Designing a minibinder against a Toprim domain protein

The target is a Toprim domain-containing protein from the TACK group.

Target sequence: MHTIYKDGIYTMRRGCRSKVDVADWISRIENASREGAVIIVEGKKDRDALRSAGISGEIVYAREIEALVKRDGLSIFKGKSFIILTDFDREGSEMASRLSREIEYGGGRILRWIRYQYRALGLPEKIEDFCKVVDDVYRGLDKSISFGEH

Starting binder: QTFKEIMKEHRKNMKKLSKGYEKWIEAEKRKDPDAEKYRQEYLRQLFRFMRQMSPDAQELFREYLRQKESGRGSGKSSRELDEEYREKMAQLY

Predicted starting complex, target first:
């Protein structure tokens, strides 16, 4: 589903996005996760939404990361890559900025293009609502593939 | 490896994806408790397929899928879209 969230309602933007682009975004995350990137989300519903999209790699909660930082210091990030998927509202974006600074100070790397692309695709601000879009994406995408005309 | 061999393998993989999708959808229709398992298998197949392509090949494939998704791009048939995609892929090699 090509959607833009407006006035509490998801709307399709004519000719601007495709289910192919959303599926591509998801596949790039899964590939980065397979290569060892750690995904940070706010809670269980967010993790469940990403799992339903086919993301199988390591997902951790922001609360748990902050607890580890307090216990073990910022060096826990050294040599690791991270994907920050806190919500895209004001509060989640502020959390993403803070986590990014901590991770980089500790020697970690942030795959920022993933978060930037999510906004460009017009996906729901809350990660837990992503699952509502994902199923339509995969069902609609397959019409394009399943024609199998070759 | 020749372009002809590459396209044959590509087509084989697309057929596998179609079969995986059909397996998932049929399982949902019959309310098979394994439907979610088949869905996840399909997604893994899709991700593997996409990641095996070069960046340039991936972009051509995405454009091809967008055109088929619209169903009515320039009035082209599914066969015309497939041939155009093949020609563009040939230019990469």
């Amino acid at each position: 589903m090509h959607t833009i969230y407006k006035d509490g309602i998801y709307t399709m933007r004519r000719g601007c996005r495709s289910k192919v682009d959303v599926a591509d975004w998801i596949s790039r995350i899964e590939n980065a996760s397979r290569e060892g990137a750690v995904i940070i989300v706010e809670g269980k519903k967010d993790r469940d939404a990403l799992r339903s999209a086919g993301i199988s790699g390591e997902i951790v909660y922001a609360r748990e990361i902050e607890a580890l930082v307090k216990r073990d210091g910022l060096s826990i990030f050294k040599g690791k890559s991270f994907i920050i998927l806190t919500d895209f509202d004001r509060e989640g974006s502020e959390m993403a900025s803070r986590l990014s600074r901590e991770i980089e100070y500790g020697g970690g790397r942030i795959l920022r293009w993933i978060r930037y692309q999510y906004r460009a695709l017009g996906l729901p601000e809350k990660i837990e609502d992503f699952c509502k879009v994902v199923d339509d994406v995969y069902r609609g995408l397959d019409k394009s593939i399943s024609f199998g005309e070759h | 490896q020749t372009f002809k061999e590459i396209m044959k393998e590509h087509r084989k993989n697309m057929k596998k994806l179609s079969k995986g999708y059909e397996k998932w959808i049929e399982a949902e229709k019959r309310k098979d408790p394994d439907a979610e398992k088949y869905r996840q298998e399909y997604l893994r197949q899709l991700f593997r397929f996409m990641r095996q392509m070069s960046p340039d090949a991936q972009e051509l494939f995405r454009e091809y899928l967008r055109q088929k998704e619209s169903g009515r791009g320039s009035g082209k048939s599914s066969r015309e879209l497939d041939e155009e995609y093949r020609e563009k892929m040939a230019q990469l090699y």

All structures and binding effects described here are computed, and none has been measured.

The first variant is R66N/S78H. Binder R66, in helix 3, rests against target V20 and forms a salt bridge with D21, while S78 has no stable contact. This variant is predicted to bind far less tightly than the starting design, which remains the working design. No reliable pose emerges. Losing the salt bridge is a plausible cause, but the two swaps cannot be separated.

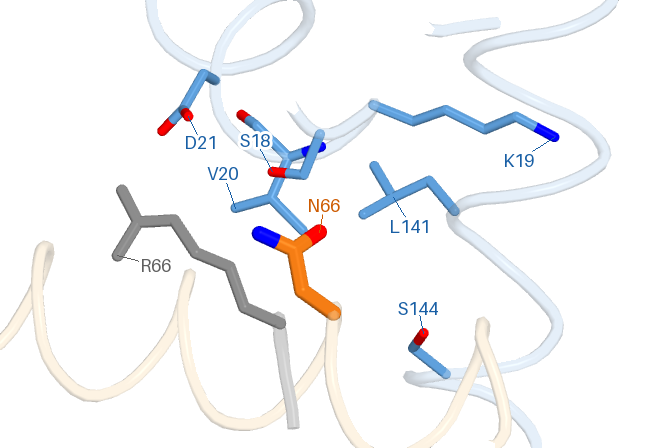
R66N is overlaid on the earlier pose near target V20 and D21, with the old side chain gray, the new one orange and target residues blue. Dashes in these pictures mark polar contacts in a single prediction; the discussion ignores those that don't recur across predictions.

F47L changes a helix 2 residue that lies against target I26, S27, E30 and G54. With the working design as the baseline, it sharply lowers predicted affinity and is dropped. The binder has no convincing placement. Leucine is also hydrophobic, so this patch probably needs the size or flat shape of the ring.

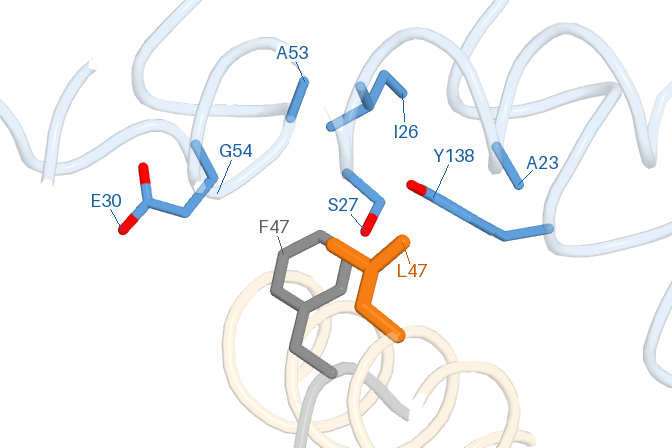
F47L is shown with target I26, S27, E30 and G54.

R62K alters a helix 3 arginine that touches target V20, pairs with D24 and sits near the like-charged R28. The predicted verdict is an improved binder, and it becomes the working design. Lysine keeps the same contacts, and binder Q40 gains a hydrogen bond to the backbone of target R51. The local contacts do not explain the gain.

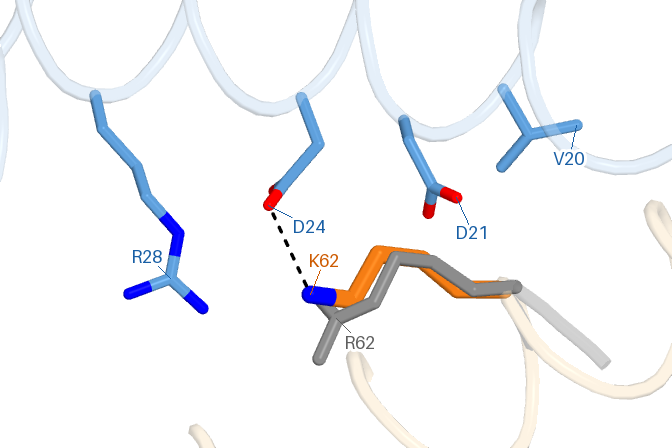
R62K is shown with target V20, D24 and R28.

Next comes F47A/E69M/D82Y/R86E. Binder F47 covers its patch and target Y138, E69 touches target K19, and D82 and R86 in helix 4 meet target F147. Predicted binding is judged far worse, so the variant is discarded. It yields no dependable pose. Removing the F47 ring could suffice, given the leucine result, though the other swaps may contribute.

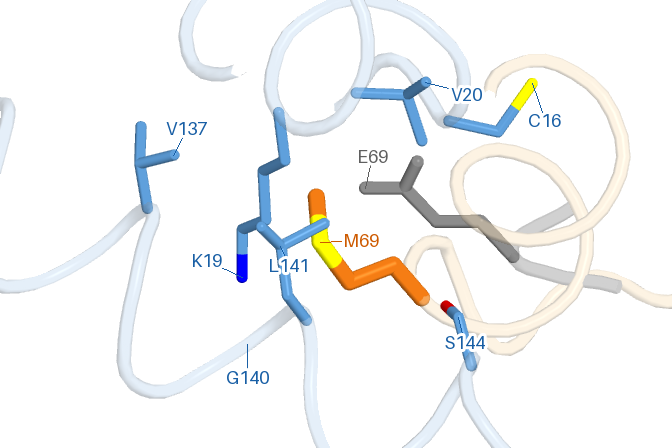
E69M is overlaid on the earlier pose near target K19, V20 and S144.

R39Q/Q40N/F47H/Y64L again involves F47. Binder R39 pairs with target D135, both R39 and Q40 hydrogen-bond to the target backbone at S52, and Y64 touches target F147. Expected affinity falls steeply, and the working design stands. The pose is unresolved. Histidine's smaller, more polar ring may suit the patch poorly, but it is one change among four.

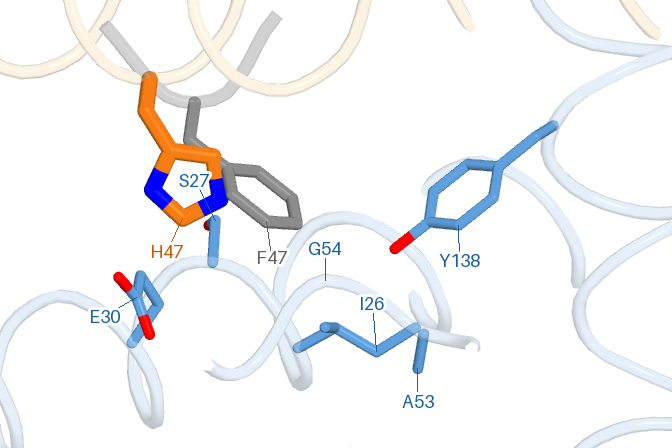
F47H is overlaid on the earlier pose near target I26, S27 and E30.

M14L changes a helix 1 residue nestled against target I145 and F147. Taken alone, this variant is expected to bind about as tightly as the working design, and it is not adopted. Leucine touches the same pair, suggesting that either hydrophobic side chain serves.

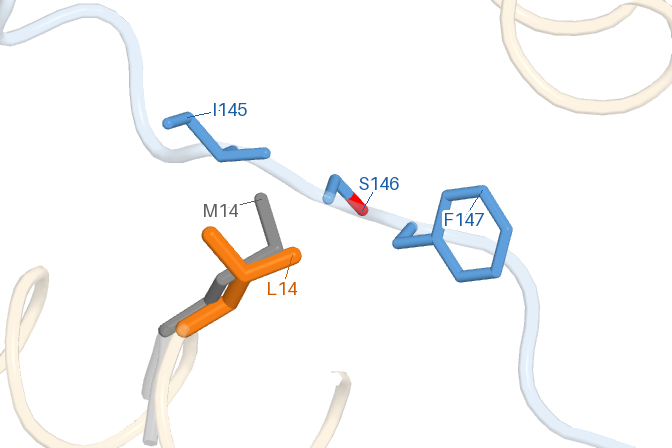
M14L is shown with target I145 and F147.

In R51Q/S54P, binder R51 in helix 2 lies against target N31 and the like-charged R34, while loop residue S54 has no lasting contact. The pair raises predicted affinity and is carried forward. Q51 hydrogen-bonds to target S27, and P54 stays clear. Binder M50 now reaches target A23, and binder Q58 and E69 bond to target R28 and S18, respectively. Relief of charge repulsion is a likely reason, though proline may also help by stiffening the loop.

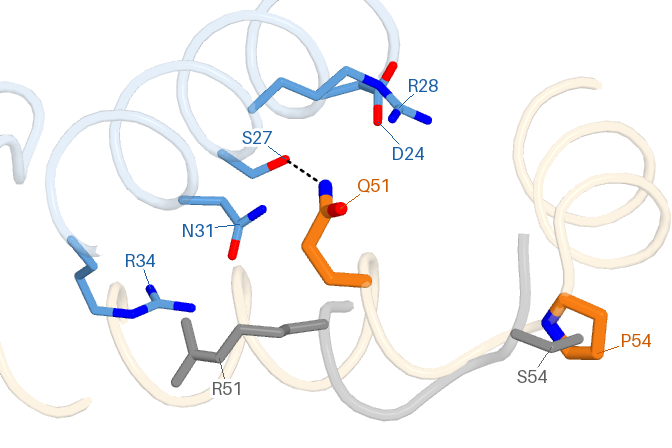
R51Q/S54P is shown with target S27, N31 and R34.

R39Q/Q40R changes neighbors in helix 2. Binder R39 bonds to target S52 and D135, while Q40 only grazes target R51, S52 and G54. The modelled verdict is an impaired binder, which is set aside. The pose shifts: Q39 bonds to the backbone of target Y138, R40 to that of S52, and binder Y21 and W24 lose their packing against target R139. The new bonds apparently cannot make up for this and the missing D135 salt bridge.

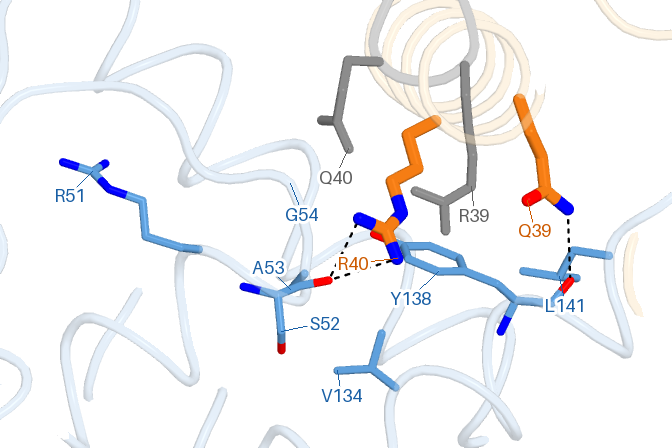
R39Q/Q40R is shown near target S52 and Y138, with the old binder overlaid on the new pose.

L43I alters a helix 2 residue resting on target Y138. Its computed binding is judged better, and it joins the working design. Isoleucine keeps that contact, and binder Q40 gains a backbone bond to target S52, while F47 loses target G54 and E69 trades its bond to target S18 for packing. The branched side chain may seat the helix better, but these small changes give no clear explanation.

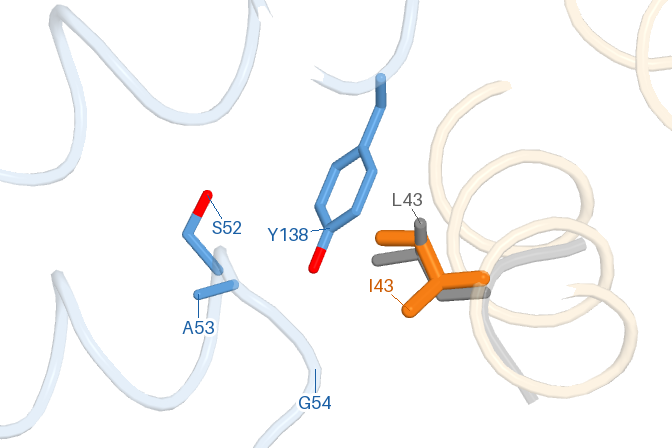
L43I is shown with target A53 and Y138.

Next is M14L/Q58D/S70M/R79K. Binder M14 touches target I145 and F147, Q58 bonds to target R28, S70 has no stable partner, and R79 brushes target H150. Expected affinity increases, and all four swaps are kept. L14 retains its contacts, D58 sits near the like-charged target D24, M70 grazes target T3, and K79 makes no lasting contact. Elsewhere some packing is lost, but binder S18 bonds to target D142, and binder Y42 packs against target Y138 and bonds to its backbone. These indirect gains may explain the result, though no single swap earns the credit, and M14L was neutral earlier.

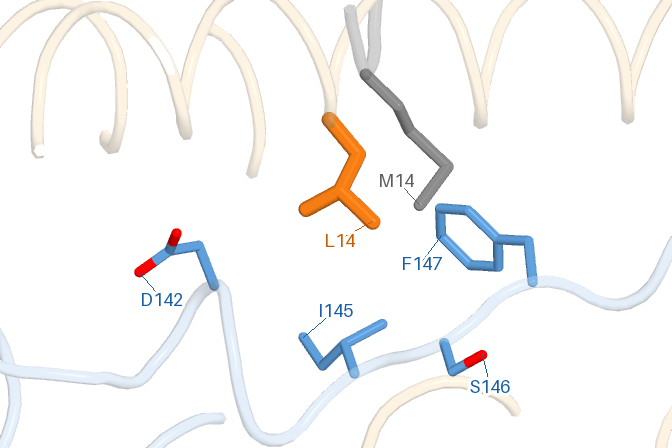
M14L is shown with target D142, I145 and F147.

S18D/Y42F changes the two binder residues that have just engaged target D142 and Y138. This variant is predicted to bind less tightly than the working design and is not retained. It takes a different pose, with D18 bonding to target R112 and Y116, and F42 against Y116. In the old pose, aspartate would presumably repel D142, and phenylalanine lacks the hydroxyl for a backbone bond. Either could matter.

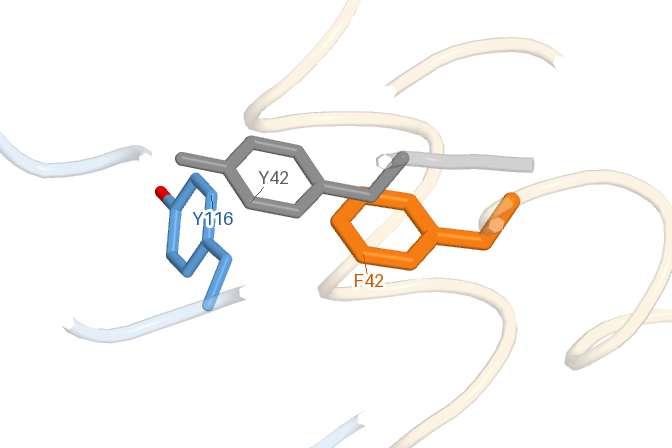
Y42F is shown with target Y116, with the old binder overlaid on the new pose.

In E28K/I43R/L46R/E69Q, binder E28 pairs with target R139, I43 and L46 flank target Y138, and E69 grips target S18, K19 and V20. The swaps greatly lower predicted affinity and are rejected. In a different pose, K28 has no steady partner, R43 and R46 both pair with target D135, and Q69 keeps only part of the grip. The new salt bridges seem a poor exchange for the original hydrophobic fit and charge pairing.

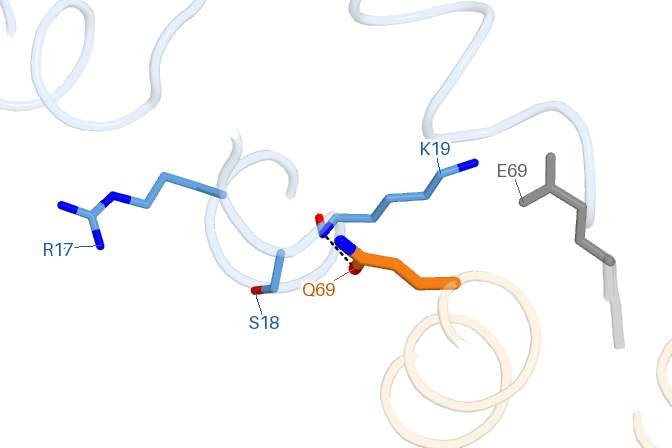
E69Q is shown near target S18 and K19, with the old binder overlaid on the new pose.

E63K reverses the charge of a helix 3 residue that touches and hydrogen-bonds to target Y10. The predicted verdict is an equivalent binder, so the working design is unchanged. Lysine makes no stable contact, which suggests the Y10 interaction is dispensable.

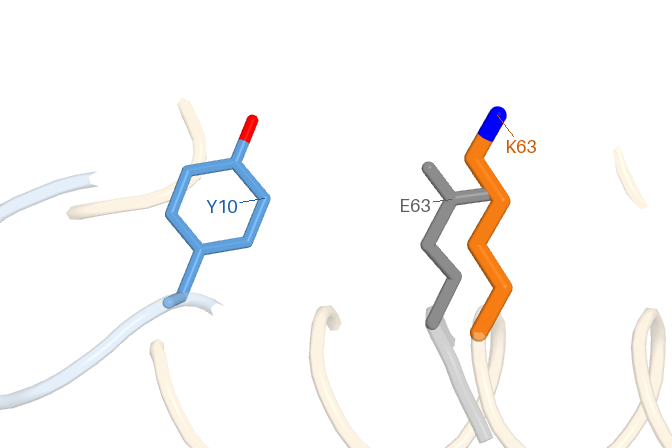
E63K is shown with target Y10.

In Y42K/Y64I/R66M/G73L, binder Y42 engages target Y138, Y64 touches target F147, R66 pairs with target D21, and loop residue G73 has no steady partner. Modelled binding is judged much worse, and the swaps are dropped. No trustworthy pose is found. Two aromatic rings and a salt bridge disappear together, so the blame cannot be assigned.

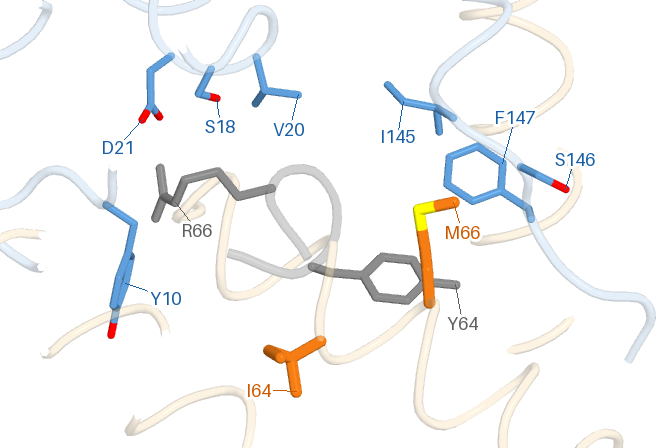
R66M and Y64I are overlaid on the earlier pose near target V20, D21 and F147.

In L17I/S18Q/L46P/R66N, binder L17 has no stable contact, S18 bonds to target D142, L46 lies against target Y138 and L141, and R66 meets target V20 and D21. Expected affinity drops heavily, and the variant is abandoned. The binder again lacks a credible placement. Proline probably distorts helix 2, and losing R66 may add to the damage.

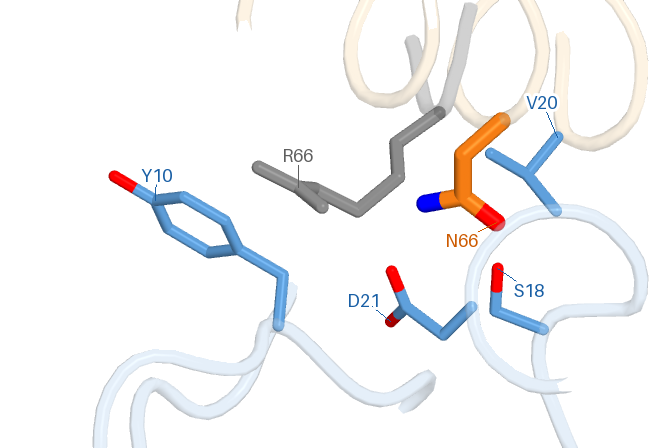
R66N is overlaid on the earlier pose near target S18, V20 and D21.

The best design overall carries M14L/L43I/R51Q/S54P/Q58D/R62K/S70M/R79K. It is predicted to bind far better than the start, with a confidently modelled interface.

Final binder: QTFKEIMKEHRKNLKKLSKGYEKWIEAEKRKDPDAEKYRQEYIRQLFRFMQQMPPDADELFKEYLRQKEMGRGSGKSSKELDEEYREKMAQLY

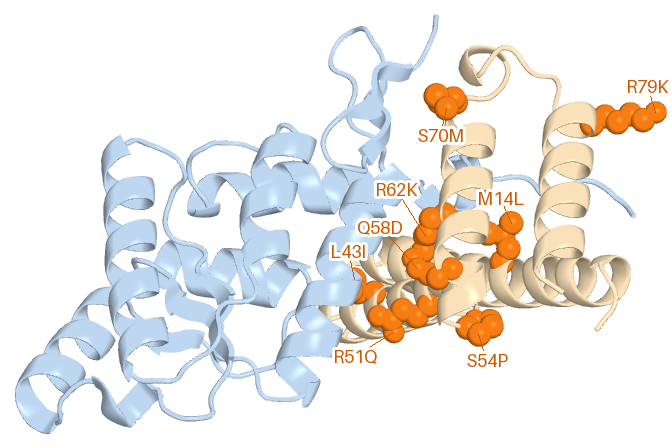
The final complex shows the target in pale blue, the binder in pale orange and the changed side chains as orange spheres.

The predictions favor a hydrophobic center on binder helix 2: phenylalanine at 47 against target I26, S27 and E30, with isoleucine at 43, leucine at 46 and tyrosine at 42 around target Y138. Leucine or methionine at binder position 14 suits target I145 and F147.

Around this center, they favor lysine at binder position 62 for target D24 and a neutral glutamine at 51 near target R34. They also support keeping binder R39 for target D135, R66 for D21, E28 for R139, S18 for D142, and E69 for the stretch from target S18 to V20, although these were changed only in combination. Binder position 63 appears tolerant. The changes to avoid are shrinking F47 and, on evidence from combined swaps, putting charge or proline into the hydrophobic face of helix 2 or an acid opposite target D142.